Student: The target is a DUF1318 domain-containing protein from Hahellaceae, possibly a single domain of it: MSFTRLSKPLRFLAVLPAIALLSLQAWALDLEEAKNQGLIGEQPNGYVAAVVSSPEAEALVQEINAKREDAYVRVAEKNKIDVSKVGALAGKKLIEKSEPGQFVRLPNGQWQKL

The starting binder is a nanobody: QVKLQQSGGGLVQPGGSLRLSCAASESISRNSIMGWYRQAPGNQRELVATILGGTFPDYADSVKGRFTISRDNAKNTVYLQMNNLEPGDTAVYYCNLIEFGASGLSDDYWGQGTQVTVSS

Predicted structure:
């Protein structure tokens, strides 16, 4: 009598995926928005890190830091200096230019909201 | 757009001295990298000197002890003092500025070039 109603449990799974996917894509698209939302922040070494760890924040961190590493290596090779020194120079500038509400990492490893 | 205006240079005898100047059209970050490159005819442009963060100079081996890079932040200007010049120093000298943007990527700016000729 009621077996046909229980044979389609898949319909309630389809309601959530579209909304969740749109939310994730919006956060993954823009470094400055992620900094403004306090999801990622600048570090003295010139690389970003997640302020609050999440899969979305860590994925964006990896993407941004890969691009920065390529740029720092090019500058370091062209100028015959250590990549870490290039990163530190860039990091000081990036922290100096960070805006109120964004996070920067202190030398002791703690985050500071500006 | 940052523009780099070079001055100095010219013809000098071996053992002579010249001072090159490179003025930026706007303020330069203290955390930028500035440098001098040179290109002799038929050669690739080569690094001569850099100054990191305004305080840490470094030099190519061929010019160590003879050339001095310095930076005046108030005038947005970098200098190359060249002493005991040799015919092998003959080249077009280029000023370079590397600024870091908000994304952490770099912008690379070049001066127009200044001829230095060392001949007897």
């Amino acid at each position: 009598m009621s077996f046909t109603r229980l044979s389609k449990p898949l319909r309630f799974l389809a309601v959530l995926p579209a909304i969740a996917l749109l939310s994730l894509q919006a956060w993954a698209l823009d470094l400055e928005e992620a900094k403004n939302q306090g999801l990622i922040g600048e570090q003295p070494n010139g690389y970003v890190a997640a302020v609050v760890s999440s899969p979305e924040a860590e994925a964006l961190v990896q993407e941004i830091n890969a691009k920065r590493e390529d740029a720092y290596v090019r500058v370091a090779e062209k100028n015959k200096i250590d990549v870490s020194k290039v990163g530190a120079l860039a990091g000081k500038k990036l922290i100096e230019k960070s805006e109120p509400g964004q996070f920067v990492r202190l030398p002791n490893g703690q985050w500071q909201k500006l | 757009q940052v523009k780099l205006q070079q001055s100095g240079g010219g013809l000098v005898q071996p053992g002579g001295s010249l001072r090159l100047s490179c003025a930026a059209s706007e303020s330069i970050s203290r955390n930028s990298i500035m440098g001098w490159y040179r290109q002799a005819p038929g050669n690739q442009r080569e690094l001569v000197a850099t100054i990191l963060g305004g305080t840490f100079p470094d030099y190519a081996d061929s010019v160590k002890g003879r050339f001095t890079i310095s930076r005046d932040n108030a005038k947005n200007t970098v200098y190359l003092q060249m002493n005991n010049l040799e015919p092998g120093d003959t080249a077009v000298y280029y000023c370079n500025l590397i600024e870091f943007g908000a994304s952490g990527l770099s912008d690379d700016y070049w001066g127009q070039g200044t001829q230095v000729t060392v001949s007897s």

How does it sit?

Tutor: All structures and outcomes here are computed, not measured. Numbering runs sequentially along each chain, without an antibody scheme. The binder meets a lysine-rich, helical surface. Its CDR3 reaches target K67, R68, K93 and hydrophobic residues around V75, CDR1 lies against L89, K92 and K93, and CDR2 and the framework cover K78 to I81.

Student: Binder D58 in CDR2 grazes target K80, and F100 in CDR3 packs against Y72, V86 and A90. What should D58N with F100W do?

Tutor: They are expected to enhance binding greatly, making this the current lead. N58 hydrogen-bonds to the backbone of target N79 and K80, while W100 adds V75, L89 and K93 to its packing. Either mutation could be responsible.

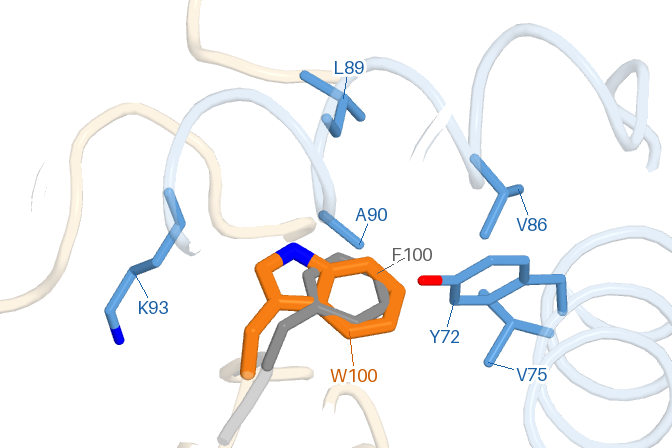
F100W is shown among target Y72, V75, V86, L89, A90 and K93, with the old side chain gray, the new one orange and target residues blue. In every panel, a dashed line is a polar contact in that particular model; the description keeps to bonds found in a majority of the models.

Student: In CDR1, S29 rests on target K93 and I33 on L89. Will S29W with I33Y engage more strongly?

Tutor: No, far less strongly, by prediction. No reliable pose emerges, perhaps because one or both rings are too bulky.

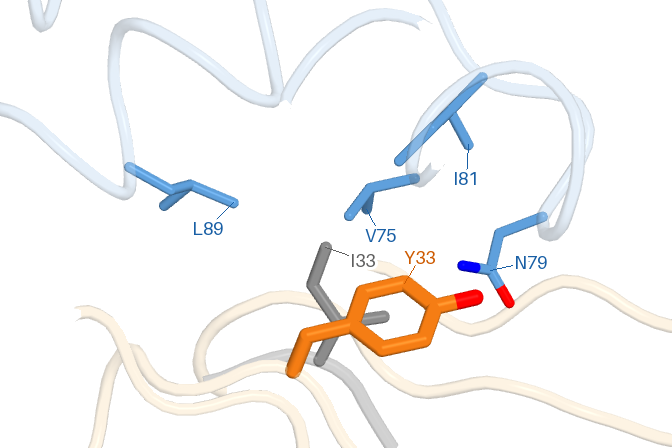
I33Y is shown with target V75, N79, I81 and L89.

Student: N58 bonds to the target backbone and W100 covers its hydrophobic patch. How does N58L with W100F rank?

Tutor: The current lead is predicted to bind more strongly. L58 touches target I81 but cannot make asparagine's hydrogen bonds, and F100 covers less. Either loss might matter.

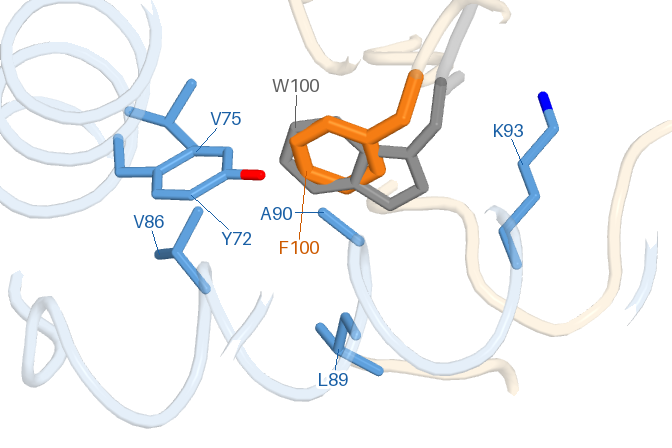
W100F is shown with target Y72, V75, V86, L89, A90 and K93.

Student: L105 in CDR3 lies against target K67 and R68. What happens with L105T?

Tutor: Binding probably deteriorates. T105 makes no lasting contact, and seems too short and polar to cover those side chains' hydrocarbon stems.

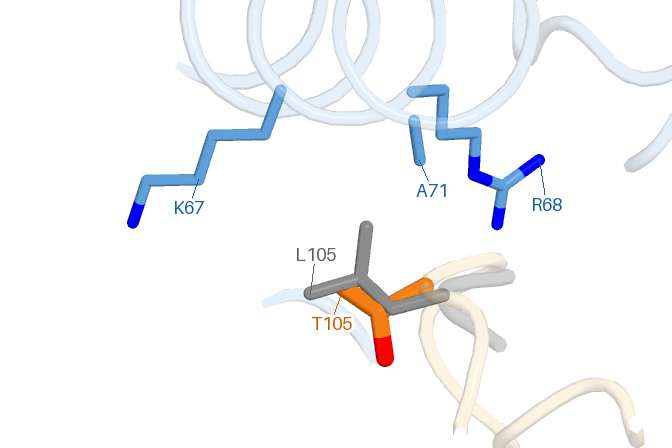
L105T is shown with target K67, R68 and A71.

Student: Would L105I there, plus G53R in CDR2, where glycine skims target L89, make the complex more or less stable?

Tutor: About equally stable in the prediction, so the current lead stays. I105 keeps only target K67, while R53 packs on L89 but nears the positive K92. Gains and losses may cancel.

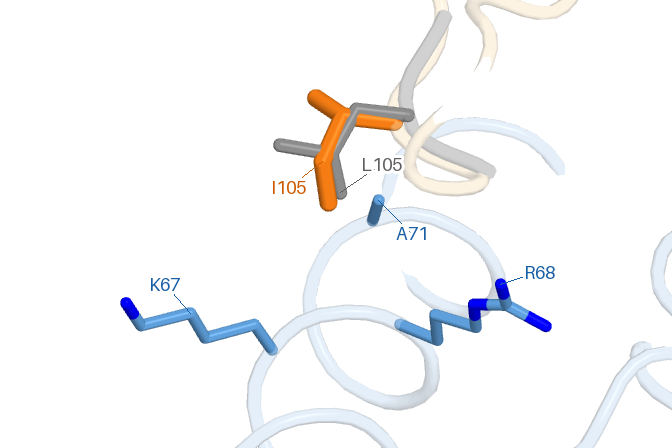
L105I is shown with target K67, R68 and A71.

Student: I98 in CDR3 contacts target V75. What is the expected effect of I98R?

Tutor: It should diminish binding sharply, and no dependable pose is found. A long, charged side chain probably suits neither the valine nor nearby target K78.

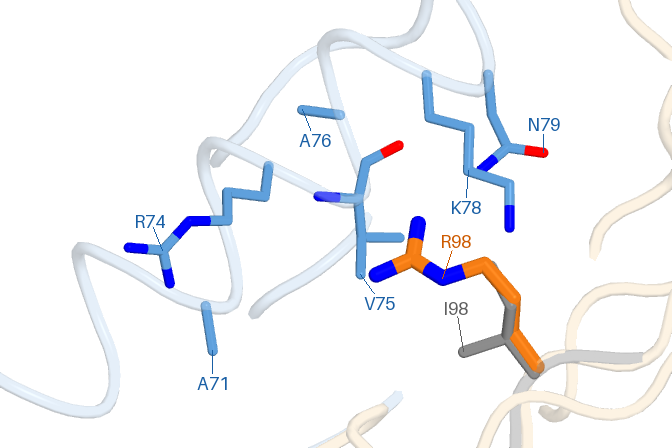
I98R, laid onto the earlier design's pose, is shown with target A71, R74, V75, A76, K78 and N79.

Student: W100 spans the hydrophobic patch, and the backbone of S103 in CDR3 bonds to target R68. Will W100F with S103D bind more strongly?

Tutor: Yes, the prediction is stronger, and this becomes the current lead. F100 packs on target Y72, V86, L89 and A90, D103 keeps the backbone bond, and binder T50 gains a hydrogen bond to N79. Negative charge near R68 may help, though no salt bridge appears and neither mutation is isolated.

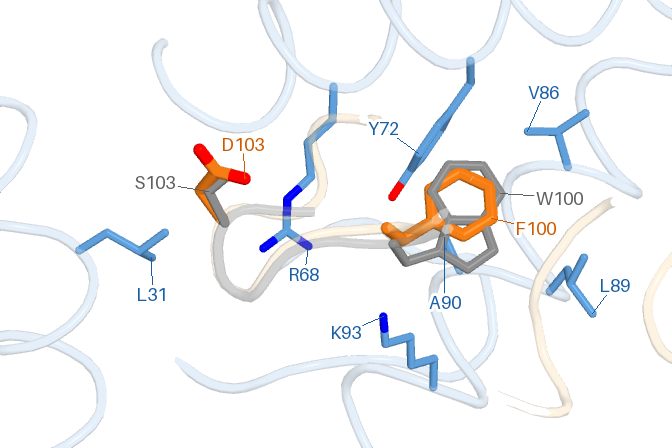
W100F and S103D are shown with target L31, R68, Y72, V86, L89, A90 and K93.

Student: R30 in CDR1 forms a salt bridge with target E96, and D103 bonds to R68. Which ranks higher, R30S with D103S or the current lead?

Tutor: The current lead appears stronger. S103 retains the backbone bond, but S30 loses contact and binder L52 leaves target K85. Removing either charge could explain it.

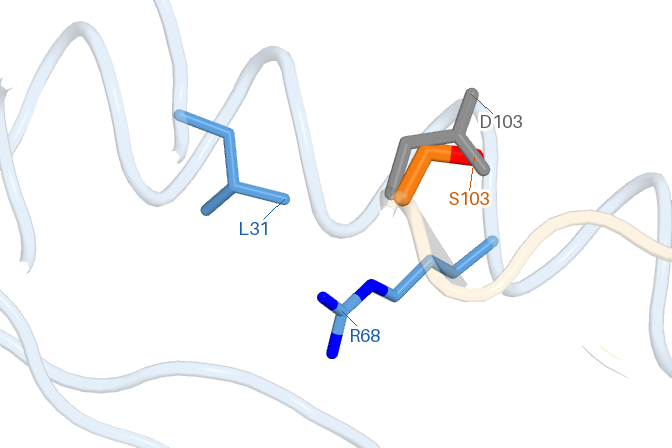
D103S is shown with target L31 and R68.

Student: S29 touches target K93, and G104 in CDR3 brushes R68, Y72 and L94. What happens with S29Q and G104L?

Tutor: Binding probably deteriorates greatly, with no trustworthy pose. Leucine may crowd the glycine's spot, but glutamine could contribute too.

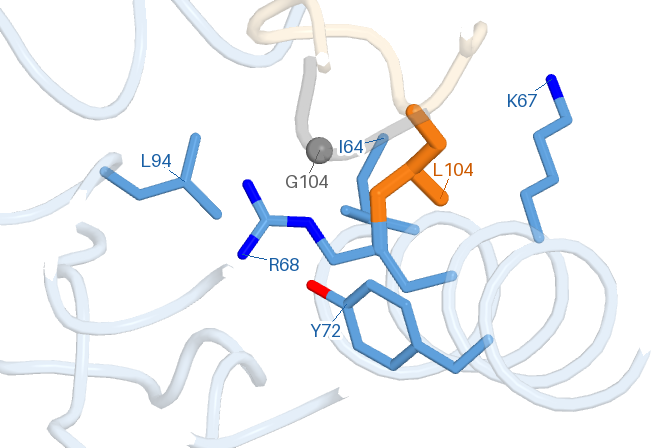
G104L is shown with target I64, K67, R68, Y72 and L94.

Student: Would S29G alone, removing the side chain against target K93, make the complex more or less stable?

Tutor: Less stable, as modelled. G29 loses contact and binder R30 loses its bridge to target E96, although I98 picks up K78. Serine may help hold CDR1 in position.

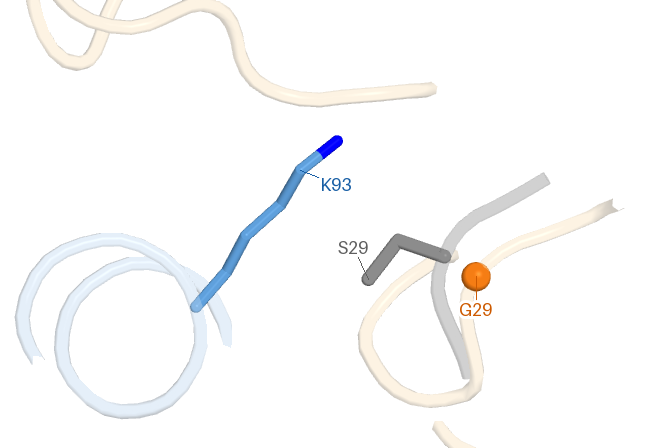
S29G is shown with target K93.

Student: N31 in CDR1 packs on target L89, K92 and K93 and hydrogen-bonds to E96. What should N31D do?

Tutor: It is expected to diminish binding greatly. D31 gains a salt bridge with target K92 but sits near the negative E96, and binder R30's bridge disappears. Repulsion and lost contacts apparently outweigh the new pairing.

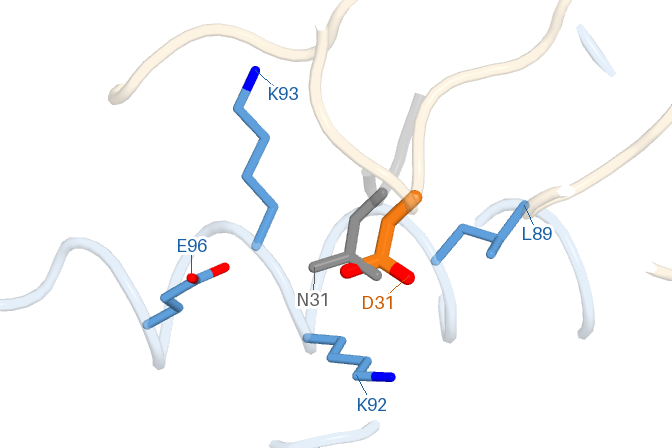
N31D is shown with target L89, K92, K93 and E96.

Student: I98 rests on target V75 and D103 bonds to R68. Will I98R with D103S engage more strongly?

Tutor: No, predicted binding is much weaker. The pose shifts, R98 finds no steady partner, S103 only grazes target K67 and R68, and binder N31 loses K92, K93 and E96. The earlier result with I98R alone suggests arginine is enough to cause the drop.

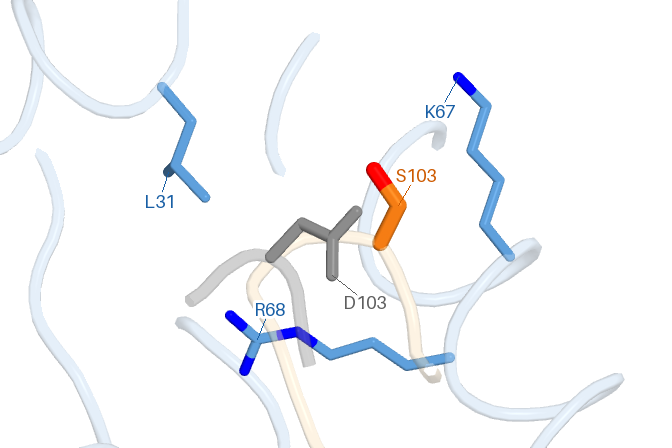
D103S is shown with target L31, K67 and R68.

Student: N31 bonds to target E96, and F100 sits in the hydrophobic patch. How does N31Y with F100M rank?

Tutor: The current lead looks far stronger in the prediction. Y31 merely brushes target K93, and binder R30's bridge is lost. M100 touches target Y72, V75 and A90 but gives up V86, L89 and the backbone bond to K93. Both may fit poorly.

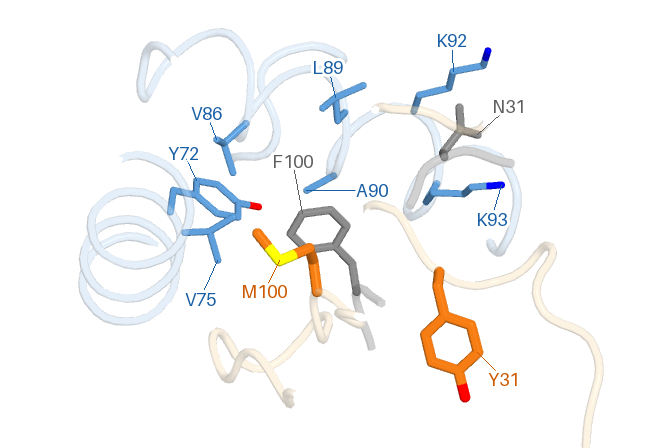
F100M and N31Y are shown with target Y72, V75, V86, L89, A90, K92 and K93.

Student: S29 meets target K93, and I98 meets V75. What happens with S29Q and I98V?

Tutor: Binding probably deteriorates. Both contacts persist, but binder E99 loses its salt bridge to target K93. The contacts don't reveal which mutation is responsible.

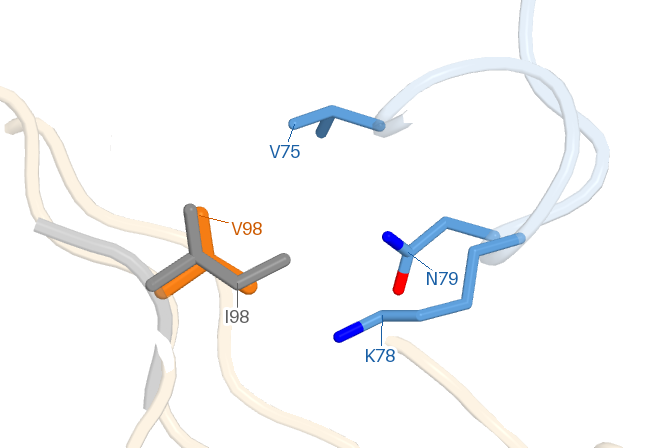
I98V is shown with target V75, K78 and N79.

Student: D103 holds target R68 through its backbone. Would D103P make the complex more or less stable?

Tutor: Much less stable, by prediction, and the pose is uncertain. Proline removes the charge and the backbone NH, and may distort the loop.

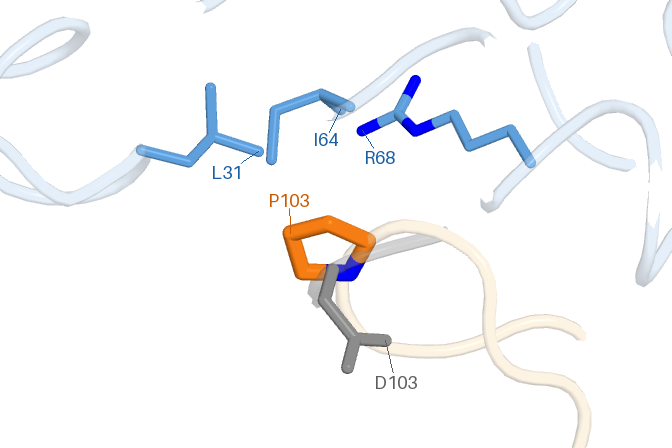
D103P is shown with target L31, I64 and R68.

Student: S106 in CDR3 only skims target V75. What is the expected effect of S106P?

Tutor: It should enhance binding, so this becomes the current lead. P106 packs against target A71 and V75. Its nonpolar ring plausibly suits them and may stiffen the loop.

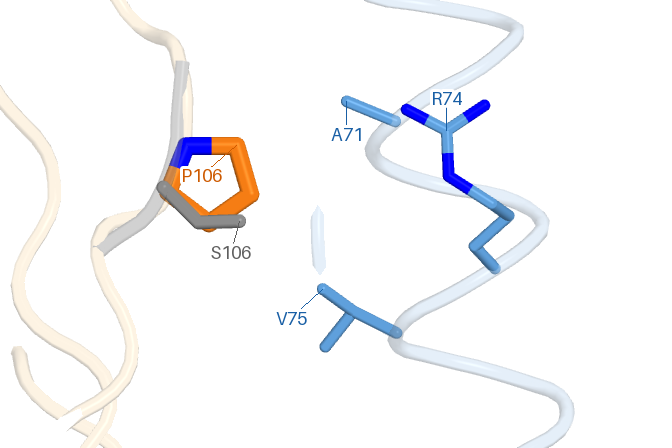
S106P is shown with target A71, R74 and V75.

Student: Which design is best overall?

Tutor: That last variant, which carries D58N, S103D and S106P and is predicted to bind far better than the start, with a confidently modelled interface: QVKLQQSGGGLVQPGGSLRLSCAASESISRNSIMGWYRQAPGNQRELVATILGGTFPNYADSVKGRFTISRDNAKNTVYLQMNNLEPGDTAVYYCNLIEFGADGLPDDYWGQGTQVTVSS

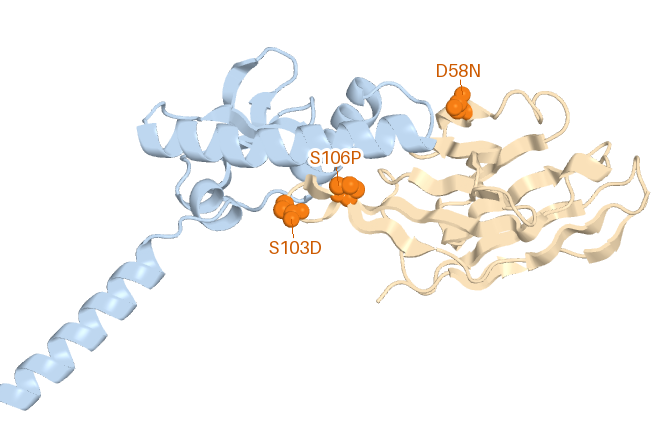
The final complex is shown with the target pale blue, the binder pale orange and side chains that differ from the start as orange spheres.

Student: So what does this target want from a binder?

Tutor: The predictions favor nonpolar CDR3 side chains on its helices: I98 and P106 against target V75, an aromatic at 100 against Y72, V86, L89 and A90, and leucine, or perhaps isoleucine, at 105 against K67.

Around these, they favor precisely placed polar groups. Binder S29 meets target K93, R30 and neutral N31 meet E96, and Y37, T50 and N58 hydrogen-bond along K78 to K80. Binder E99 and D108 pair with target K93 and K78, and D103 lies by R68, though the benefits of N58 and D103 are never isolated.

They disfavor arginine at binder position 98, aspartate at 31, proline at 103, threonine at 105 and glycine at 29. Larger residues at 29, 31, 33 and 104 also look risky, on the evidence of paired mutations only.